User: The target is a DUF1540 domain-containing protein from Eubacteriales, and the binder is a nanobody.

Target sequence: MANTNLKCSAHNCGYNNSGDCYAGGINVDGKNATTTSSTVCSSFIDKANGEFTNTSSSENCVCTENIKCEAYNCKYNENESCNADQVKINANNASCETFCSK

Starting nanobody, numbered straight along the chain: QVQLQESGGGLVQAGESLRLSCAASGGTSSLHTMGWFRQAPGKEREFVASIILKPGLTYAMDFVKGRFTISRDNSKNTLYLQMNSLKPEDTAVYYCAAGTRFRAPYRPENMDYWGQGTQVTVSS

Folding the sequences together gives this model.
């Protein structure tokens, strides 16, 4: 069963296609974050910096199990994995809107 | 601990080609990114190209588009950089780097392992 549980509003990211993320996994930084604004998707690739030179045969949107999260203060963080049902990355700074402080 | 060893550098004339190799050993199953950086004298280390191992995408800077091709031999854990149409401004020490996280490949601070570097010199 393939369900999309990651949405991303950062449309300037090279992995973004209509709000879906086509990276094979993402990393969320924010070791000391206490709010969403101190988190960031560090997998973000700005379309303006360069370009992908091939197309991926990887077929998949990112699921929560492919999210590596260093925001240890988030209640959904379980051993650097995310156990939230859905994750949303915002457009402003590619921050995790799902972040919830413990 | 992952170890990276570059080879294939040297002195070439402008317009010629070189192929750089980077042999990776150790716990390479933990890697998510491998790539090439370069550092010219008096300049900061500069991103060239990378492979994002999941989902197998290759990513390169505009300044090398069409001239450099990054590839990987999965069976040998070896990363390659084919450099064609070399110019004197390509003269630099070329470094292989690898990272264990899904982080943007163009930032040196996102890389966990580095090789020793191989000198590429392009004469006019």

The structures and the outcomes here are all computed, not measured, and may be mistaken.

The first variant is Arg101→Leu/Phe102→Tyr, in CDR3. What do the old residues touch, and how does it fare?

Advisor: In the starting design, the binder's Arg101 forms salt bridges with the target's Glu70 and Glu80. Its neighbour Phe102 packs on Gly25 and Ile26, while its backbone hydrogen-bonds to Ser43. The pair is predicted to be neutral, so the starting design stays the incumbent. Leu101 gives up both salt bridges and packs on Asn27 and Lys68 instead; Tyr102 keeps every contact of Phe102. Perhaps the new packing offsets the lost charge pairs, but the two substitutions are not separated here.

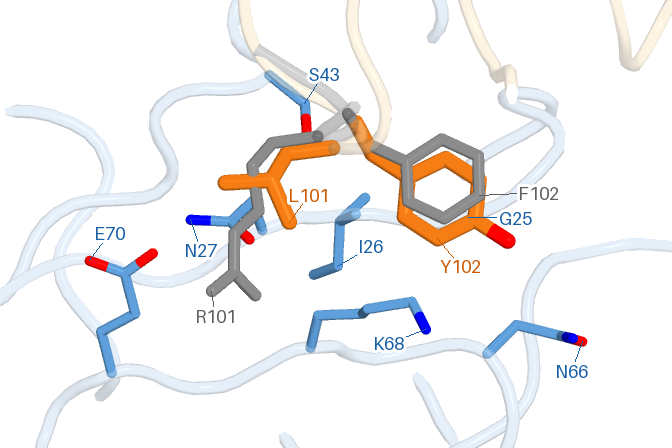
Arg101→Leu/Phe102→Tyr near the target's Ile26, Asn27, Lys68 and Glu70, with the old side chains gray, the new ones orange and the target's residues blue. Only one of the repeated predictions is pictured each time, with dashes for its possible hydrogen bonds; the discussion ignores those that don't recur across predictions.

User: Next, in CDR2, Tyr59→Met. What is Tyr59 doing?

Advisor: Tyr59 lies against the target's Ile45, Gly50, Glu51 and Phe52, and its side chain hydrogen-bonds to the backbone of Gly50. The Met59 variant ranks worse, and the incumbent stands. The model no longer places the binder reliably, so no new contacts can be read. Methionine is also large and apolar, but it has no aromatic ring, which may be what this patch around Ile45 and Phe52 misses.

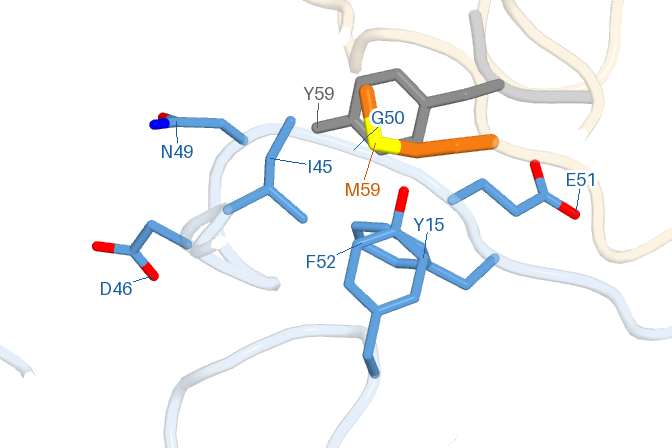
Tyr59→Met beside the target's Ile45, Gly50, Glu51 and Phe52.

User: Back to CDR3, with Phe102→Val/Arg103→Ser. What does that pair replace?

Advisor: Phe102 covers Gly25 and Ile26, with its backbone bonded to Ser43. Arg103 packs on Asn27 and Ser42 and forms salt bridges with Asp29 and Glu70. Replacing both is predicted to be deleterious, and the starting design remains the incumbent. The prediction settles on no dependable arrangement for this variant. Both new side chains are much smaller, and the positive charge is gone, so lost coverage and lost charge are both plausible reasons. The variant cannot say which matters more.

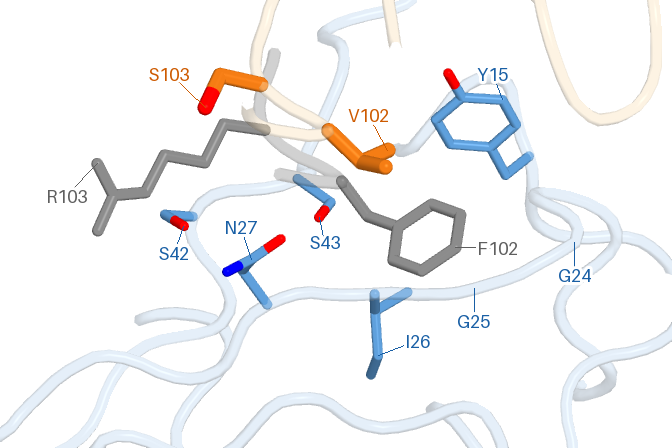
Phe102→Val/Arg103→Ser near the target's Gly25, Ile26, Asn27 and Ser42.

User: What about Tyr106→Arg, near the end of CDR3?

Advisor: Tyr106 packs on the target's Ile45, and its side chain hydrogen-bonds to the backbone of Phe44. Despite those contacts, the substitution ranks about level with the incumbent, which is kept. Arg106 makes only slight contact with Asn49. Elsewhere, the binder's Pro105 loses its packing on Ile45, while Ile52 gains packing on Tyr15 and Ala23, and Asp62 gains a backbone hydrogen bond with Asn49. Those gains may compensate for what Tyr106 gave.

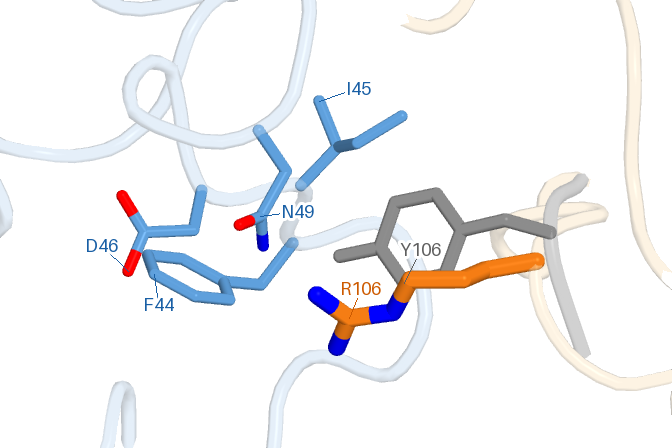
Tyr106→Arg near the target's Phe44, Ile45 and Asn49.

User: Then Ala104→Tyr/Tyr106→Ile. What does Ala104 contribute?

Advisor: Ala104 pairs with the target's Ser42 through a backbone-to-backbone hydrogen bond, and Tyr106 has the Ile45 and Phe44 contacts just described. This double variant ranks worse and is not carried forward. Its binding pose is too uncertain to interpret. One possibility is that a bulky tyrosine at 104 fits poorly where a tiny alanine sat, but the change at 106 came with it, so the cause stays open.

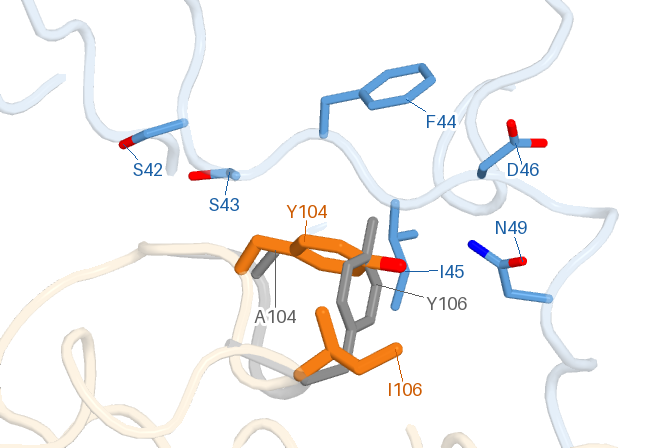
Ala104→Tyr/Tyr106→Ile near the target's Ser42, Phe44 and Ile45.

User: Tyr59 again, this time Tyr59→Arg. Glu51 is close by, so how does a positive charge do?

Advisor: The residue being replaced still packs on Ile45, Gly50, Glu51 and Phe52 and bonds to the backbone of Gly50. Arginine here is predicted to be deleterious, and the incumbent is unchanged. Again the model gives no trustworthy placement, so there is no sign that Arg59 pairs with Glu51. Like methionine, arginine is long but not aromatic, which fits the idea that the ring matters against Ile45 and Phe52.

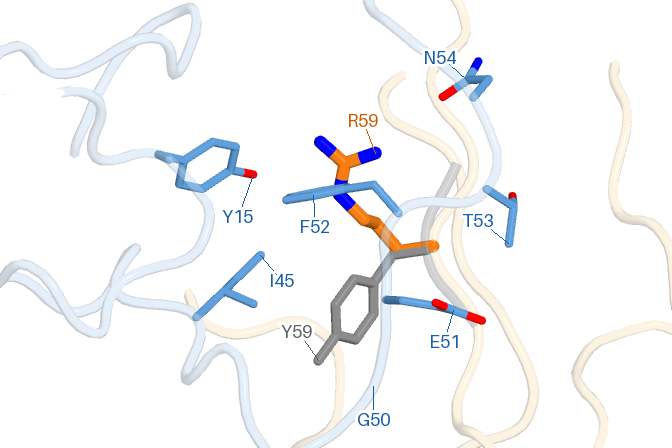
Tyr59→Arg, laid onto the earlier design's pose, near the target's Ile45, Glu51 and Phe52.

User: Now Arg103→Pro, on its own.

Advisor: Arg103 sits in the middle of CDR3, packing on Asn27 and Ser42, with salt bridges to Asp29 and Glu70. The proline variant ranks worse than the incumbent, and the starting design is kept. No confident contacts come out of the model. Because this is a single substitution, the predicted loss does belong to position 103. Proline's side chain has no polar group to offer Asn27, Asp29 or Glu70, which is a likely reason.

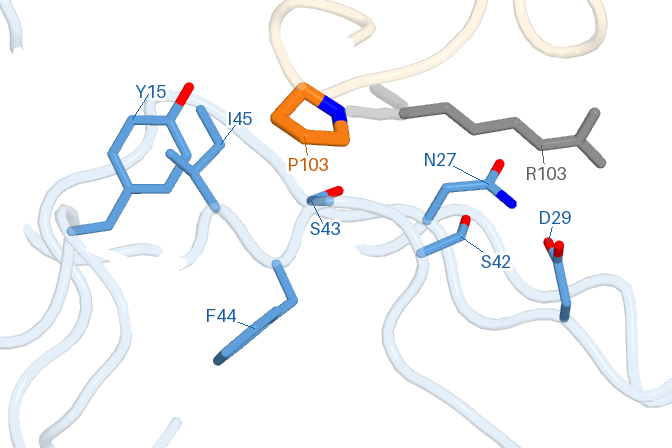
Arg103→Pro, laid onto the earlier design's pose, near the target's Asn27, Asp29 and Ser42.

User: In CDR2, Leu57→Gln. What does Leu57 rest on?

Advisor: Leu57 packs on the target's Tyr15, Phe52 and Ser56. Glutamine is predicted to be neutral there, so the incumbent does not change. Gln57 still packs on Tyr15 and Phe52 but not on Ser56, and the backbone hydrogen bonds from the binder's Gly56 and Thr58 to Asn54 disappear. Glutamine is similar in length to leucine, which may be why most of the packing survives the switch to a polar group.

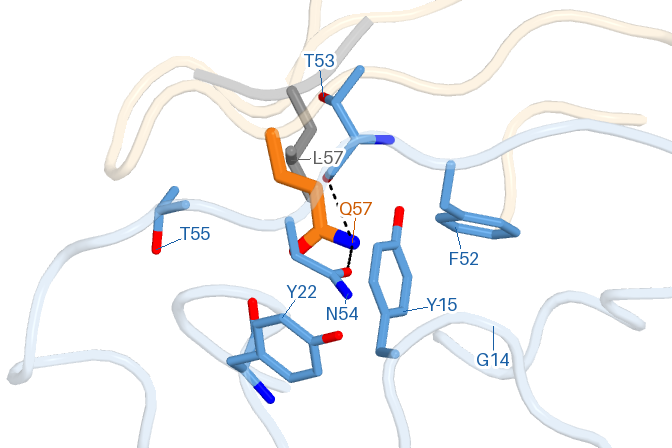
Leu57→Gln near the target's Tyr15, Phe52 and Asn54.

User: Arg103→Lys/Pro105→Leu keeps the positive charge at 103. Does that help?

Advisor: Arg103 has its Asn27 and Ser42 packing and its two salt bridges; Pro105 packs on Ile45. The pair ranks worse, and the incumbent stays. The modelled pose is unreliable, so it is unknown whether Lys103 reaches Asp29 or Glu70. Keeping a positive charge is evidently not enough in this combination, but the fault could lie with lysine, with the loss of the rigid proline, or with both.

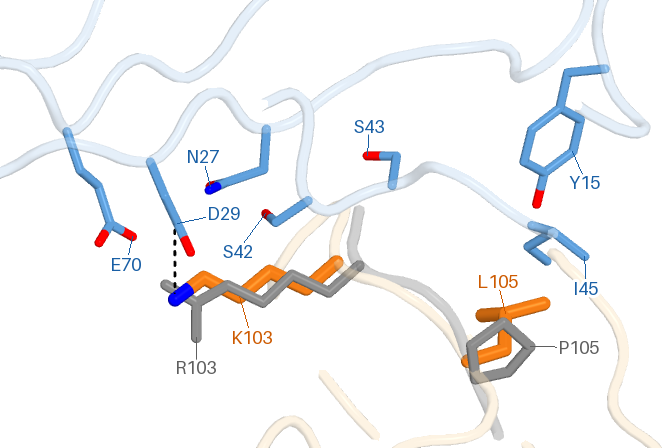
Arg103→Lys/Pro105→Leu near the target's Asn27, Asp29, Ile45 and Glu70.

User: Position 57 once more, with Leu57→Ile.

Advisor: The old leucine packs on Tyr15, Phe52 and Ser56. Isoleucine ranks better, so the design with Ile57 becomes the incumbent. The contacts do not clearly explain it: Ile57 is listed against Tyr15 only, Thr58 loses its backbone bond to Asn54, and Tyr59 loses its bond to Gly50 and its packing on Glu51. In return, the binder's Ile52 packs on Tyr15 and Ala23, and Arg101 packs on Glu70. Leucine and isoleucine are equally greasy, so the difference is presumably one of shape.

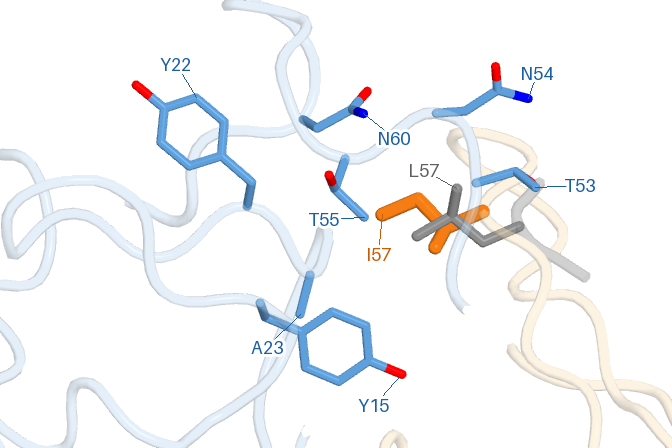
Leu57→Ile near the target's Tyr15, Ala23 and Asn54.

User: On that new incumbent, Phe102→Tyr alone.

Advisor: Phe102 now packs on Gly24, Gly25 and Ile26, with its backbone bonded to Ser43. The substitution makes no real difference in rank, and the Ile57 design is kept. Tyr102 reproduces the whole set of contacts. Tyrosine is phenylalanine plus a hydroxyl, so the ring can do the same job; the hydroxyl gains no listed contact.

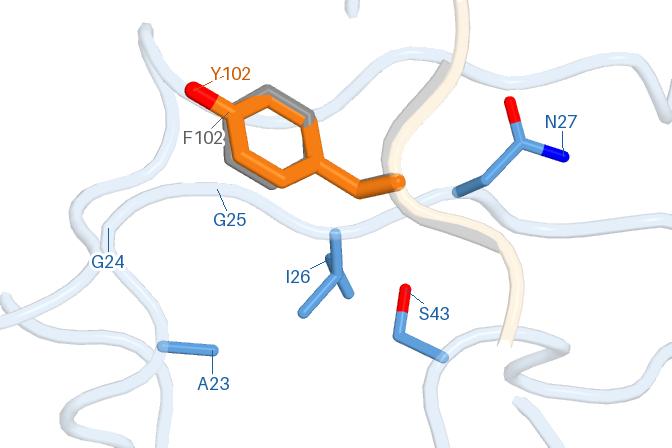
Phe102→Tyr near the target's Gly24, Gly25, Ile26 and Ser43.

User: And the reverse kind of change, Tyr106→Phe?

Advisor: In this incumbent, Tyr106 is listed only as packing on Ile45. Removing its hydroxyl is predicted to be neutral, and the incumbent holds. Phe106 packs on Ile45 just as before. Nearby, Tyr59 gains side-chain hydrogen bonds to the backbones of Asn49 and Gly50, while Ile52 loses its packing on Ala23. With the ring's contact intact, little change is a reasonable result.

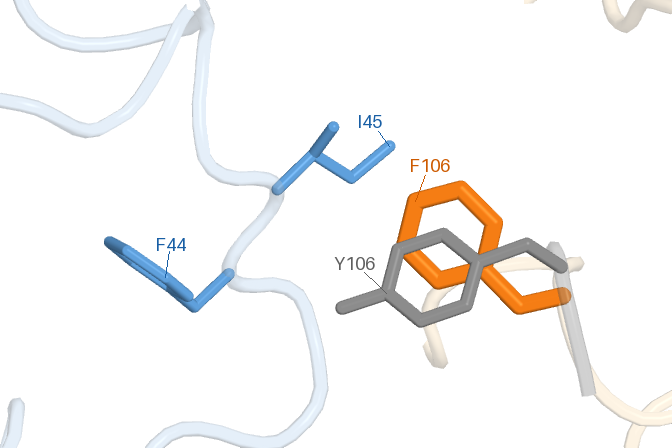
Tyr106→Phe near the target's Phe44 and Ile45.

User: Next door, Ala104→Lys puts a long, charged side chain where alanine was.

Advisor: Ala104 bonds backbone to backbone with Ser42 and packs lightly on Ile45. The lysine variant ranks better and becomes the incumbent, now carrying Ile57 and Lys104. The side chain of Lys104 hydrogen-bonds to the backbone of Phe44, a contact alanine has no means of making, and that is the likeliest reason. Other shifts accompany it: His32 in CDR1 bonds to the backbone of Ala23 and packs on Gly24, and Pro55 packs on Tyr22, while Arg101 loses its packing on Asn27 and Glu70.

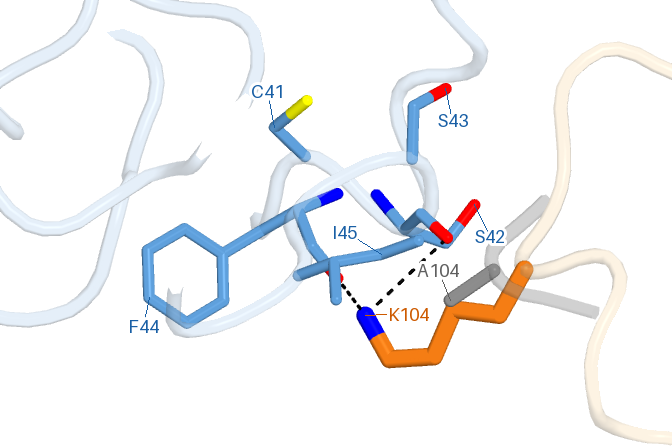
Ala104→Lys near the target's Ser42, Phe44 and Ile45.

User: Now Ile52→Gln/Tyr106→His, spanning CDR2 and CDR3.

Advisor: Ile52 packs on the target's Tyr15, and Tyr106 on Ile45. The pair ranks on a par with the incumbent, which therefore stays. Gln52 packs on Tyr15 and Ala23 and bonds to the backbone of Ala23; His106 still packs on Ile45. Against that, His32 loses its contacts with Ala23 and Gly24. Gains and losses may roughly cancel, though the two substitutions cannot be judged separately.

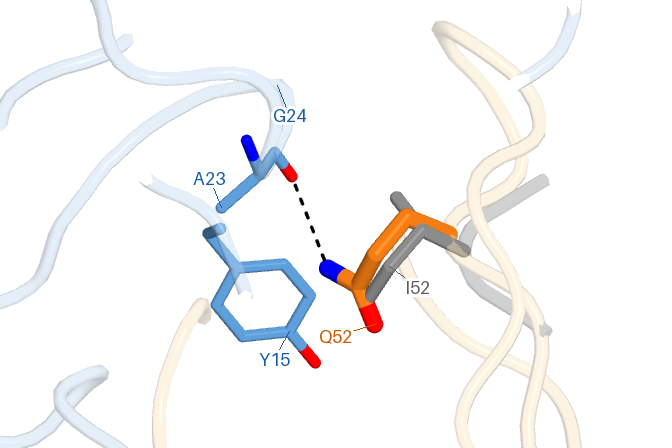
Ile52→Gln, from the variant Ile52→Gln/Tyr106→His, near the target's Tyr15, Ala23 and Gly24.

User: Thr58→Ser/Phe102→Leu makes two milder-looking swaps. What is at stake?

Advisor: Thr58 in CDR2 hydrogen-bonds to Thr53 through both backbone and side chain. Phe102 packs on Gly25, Ile26, Asn27 and Lys68, with its backbone bonded to Ser43. Together the swaps are predicted to be deleterious, and the incumbent remains. Ser58 keeps only a backbone pairing with Thr53, and Leu102 packs on Ala23 and Ser43 instead of the old group. Leucine lacks the flat ring that covered that surface, a plausible contributor, but serine may share the blame.

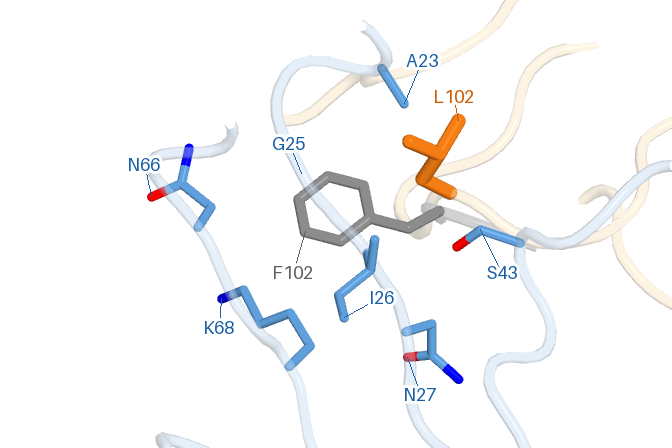
Phe102→Leu, from the variant Thr58→Ser/Phe102→Leu, near the target's Gly25, Ile26, Asn27 and Lys68.

User: Tyr59→Asn/Arg103→Glu changes two positions already visited.

Advisor: Tyr59 packs on Ile45, Gly50 and Phe52. Arg103 packs on Asn27 and has salt bridges with Asp29 and Glu70. The double variant ranks far worse, and the incumbent is untouched. No believable pose emerges. Glu103 would bring a negative charge towards two acidic target residues, and Asn59 lacks the aromatic ring; either could hurt, and their shares are unknown.

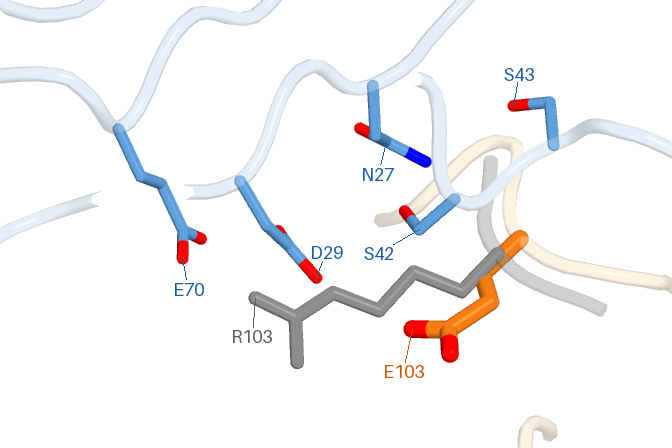
Arg103→Glu, from the variant Tyr59→Asn/Arg103→Glu, near the target's Asn27, Asp29 and Glu70.

User: Arg103→His/Tyr106→Asn, then. What would be given up?

Advisor: Arg103 has the same Asn27 packing and salt bridges, and Tyr106 packs on Ile45. This variant ranks better, so it becomes the incumbent, with Ile57, His103, Lys104 and Asn106. His103 loses both salt bridges but packs on Asn27 and hydrogen-bonds to it. Asn106 has only a marginal touch on Ile45, while Lys104 now packs on Ser43 and Ile45. The better-used Lys104 may be part of the reason, but the credit cannot be divided between 103 and 106.

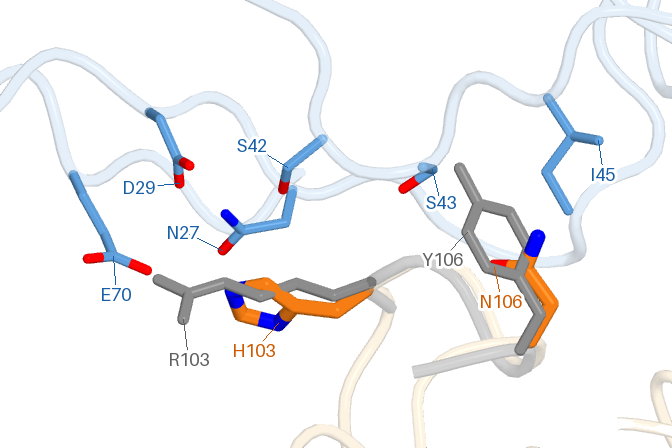
Arg103→His/Tyr106→Asn near the target's Asn27, Asp29, Ile45 and Glu70.

User: And Ile57→Leu, which restores the original residue in this new setting?

Advisor: Ile57 packs on Tyr15 and Phe52. Going back to leucine ranks far worse, and the incumbent is retained. Oddly, Leu57 packs on Tyr15, Phe52 and also Asn54, so the contacts do not account for the drop. Side-chain shape is again the only obvious difference.

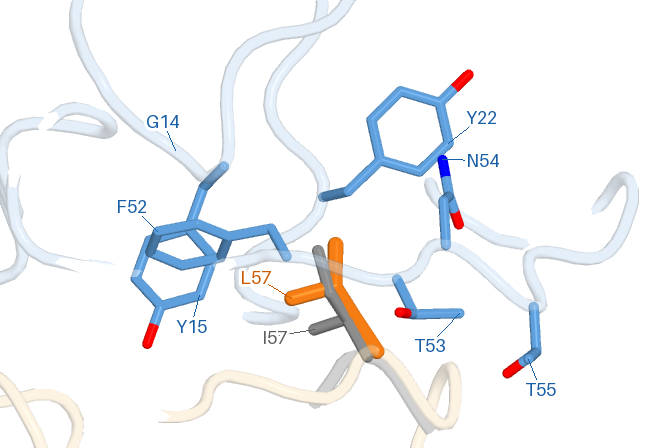
Ile57→Leu near the target's Tyr15, Phe52 and Asn54.

User: Which design is best overall, and what does it look like?

Advisor: The best is the incumbent with Leu57→Ile, Ala104→Lys, Arg103→His and Tyr106→Asn, which ranks far better than the starting design.

Final nanobody sequence: QVQLQESGGGLVQAGESLRLSCAASGGTSSLHTMGWFRQAPGKEREFVASIILKPGITYAMDFVKGRFTISRDNSKNTLYLQMNSLKPEDTAVYYCAAGTRFHKPNRPENMDYWGQGTQVTVSS

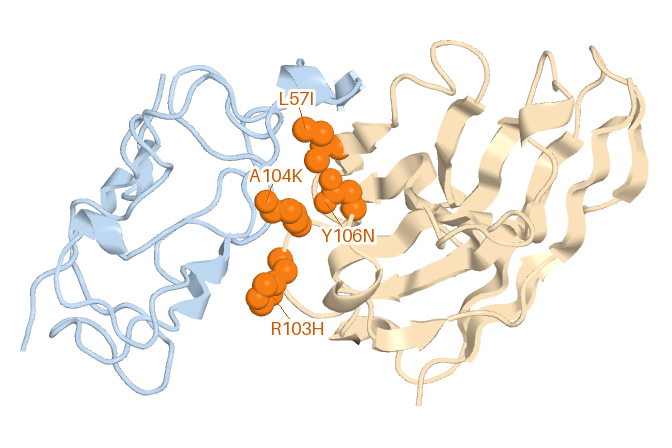
The whole final complex, with the target pale blue, the binder pale orange and the side chains that differ from the start as orange spheres.

User: So what does this target want from a binder?

Advisor: The predictions favor two groups of contacts. In CDR2, position 57 wants isoleucine against Tyr15 and Phe52: leucine ranks behind it in both settings, and glutamine only matches leucine. Position 59 wants tyrosine against Ile45, Gly50 and Phe52; methionine and arginine each fare worse alone, and asparagine does so in a pair. Thr58 is worth keeping for its bonds to Thr53, though serine was tried only alongside another change.

In CDR3, position 102 wants an aromatic ring over Gly25 and Ile26. Phenylalanine and tyrosine are interchangeable, while valine and leucine appear only in pairs that rank worse. Position 103 wants a polar side chain that can reach Asn27. Histidine does well, though alongside Asn106; avoid proline, and be wary of glutamate near Asp29 and Glu70. Position 104 favors lysine, which reaches the backbone of Phe44 and, in the final design, also packs on Ser43 and Ile45. Position 106 is forgiving: arginine and phenylalanine are both neutral there, so it need not carry the interface.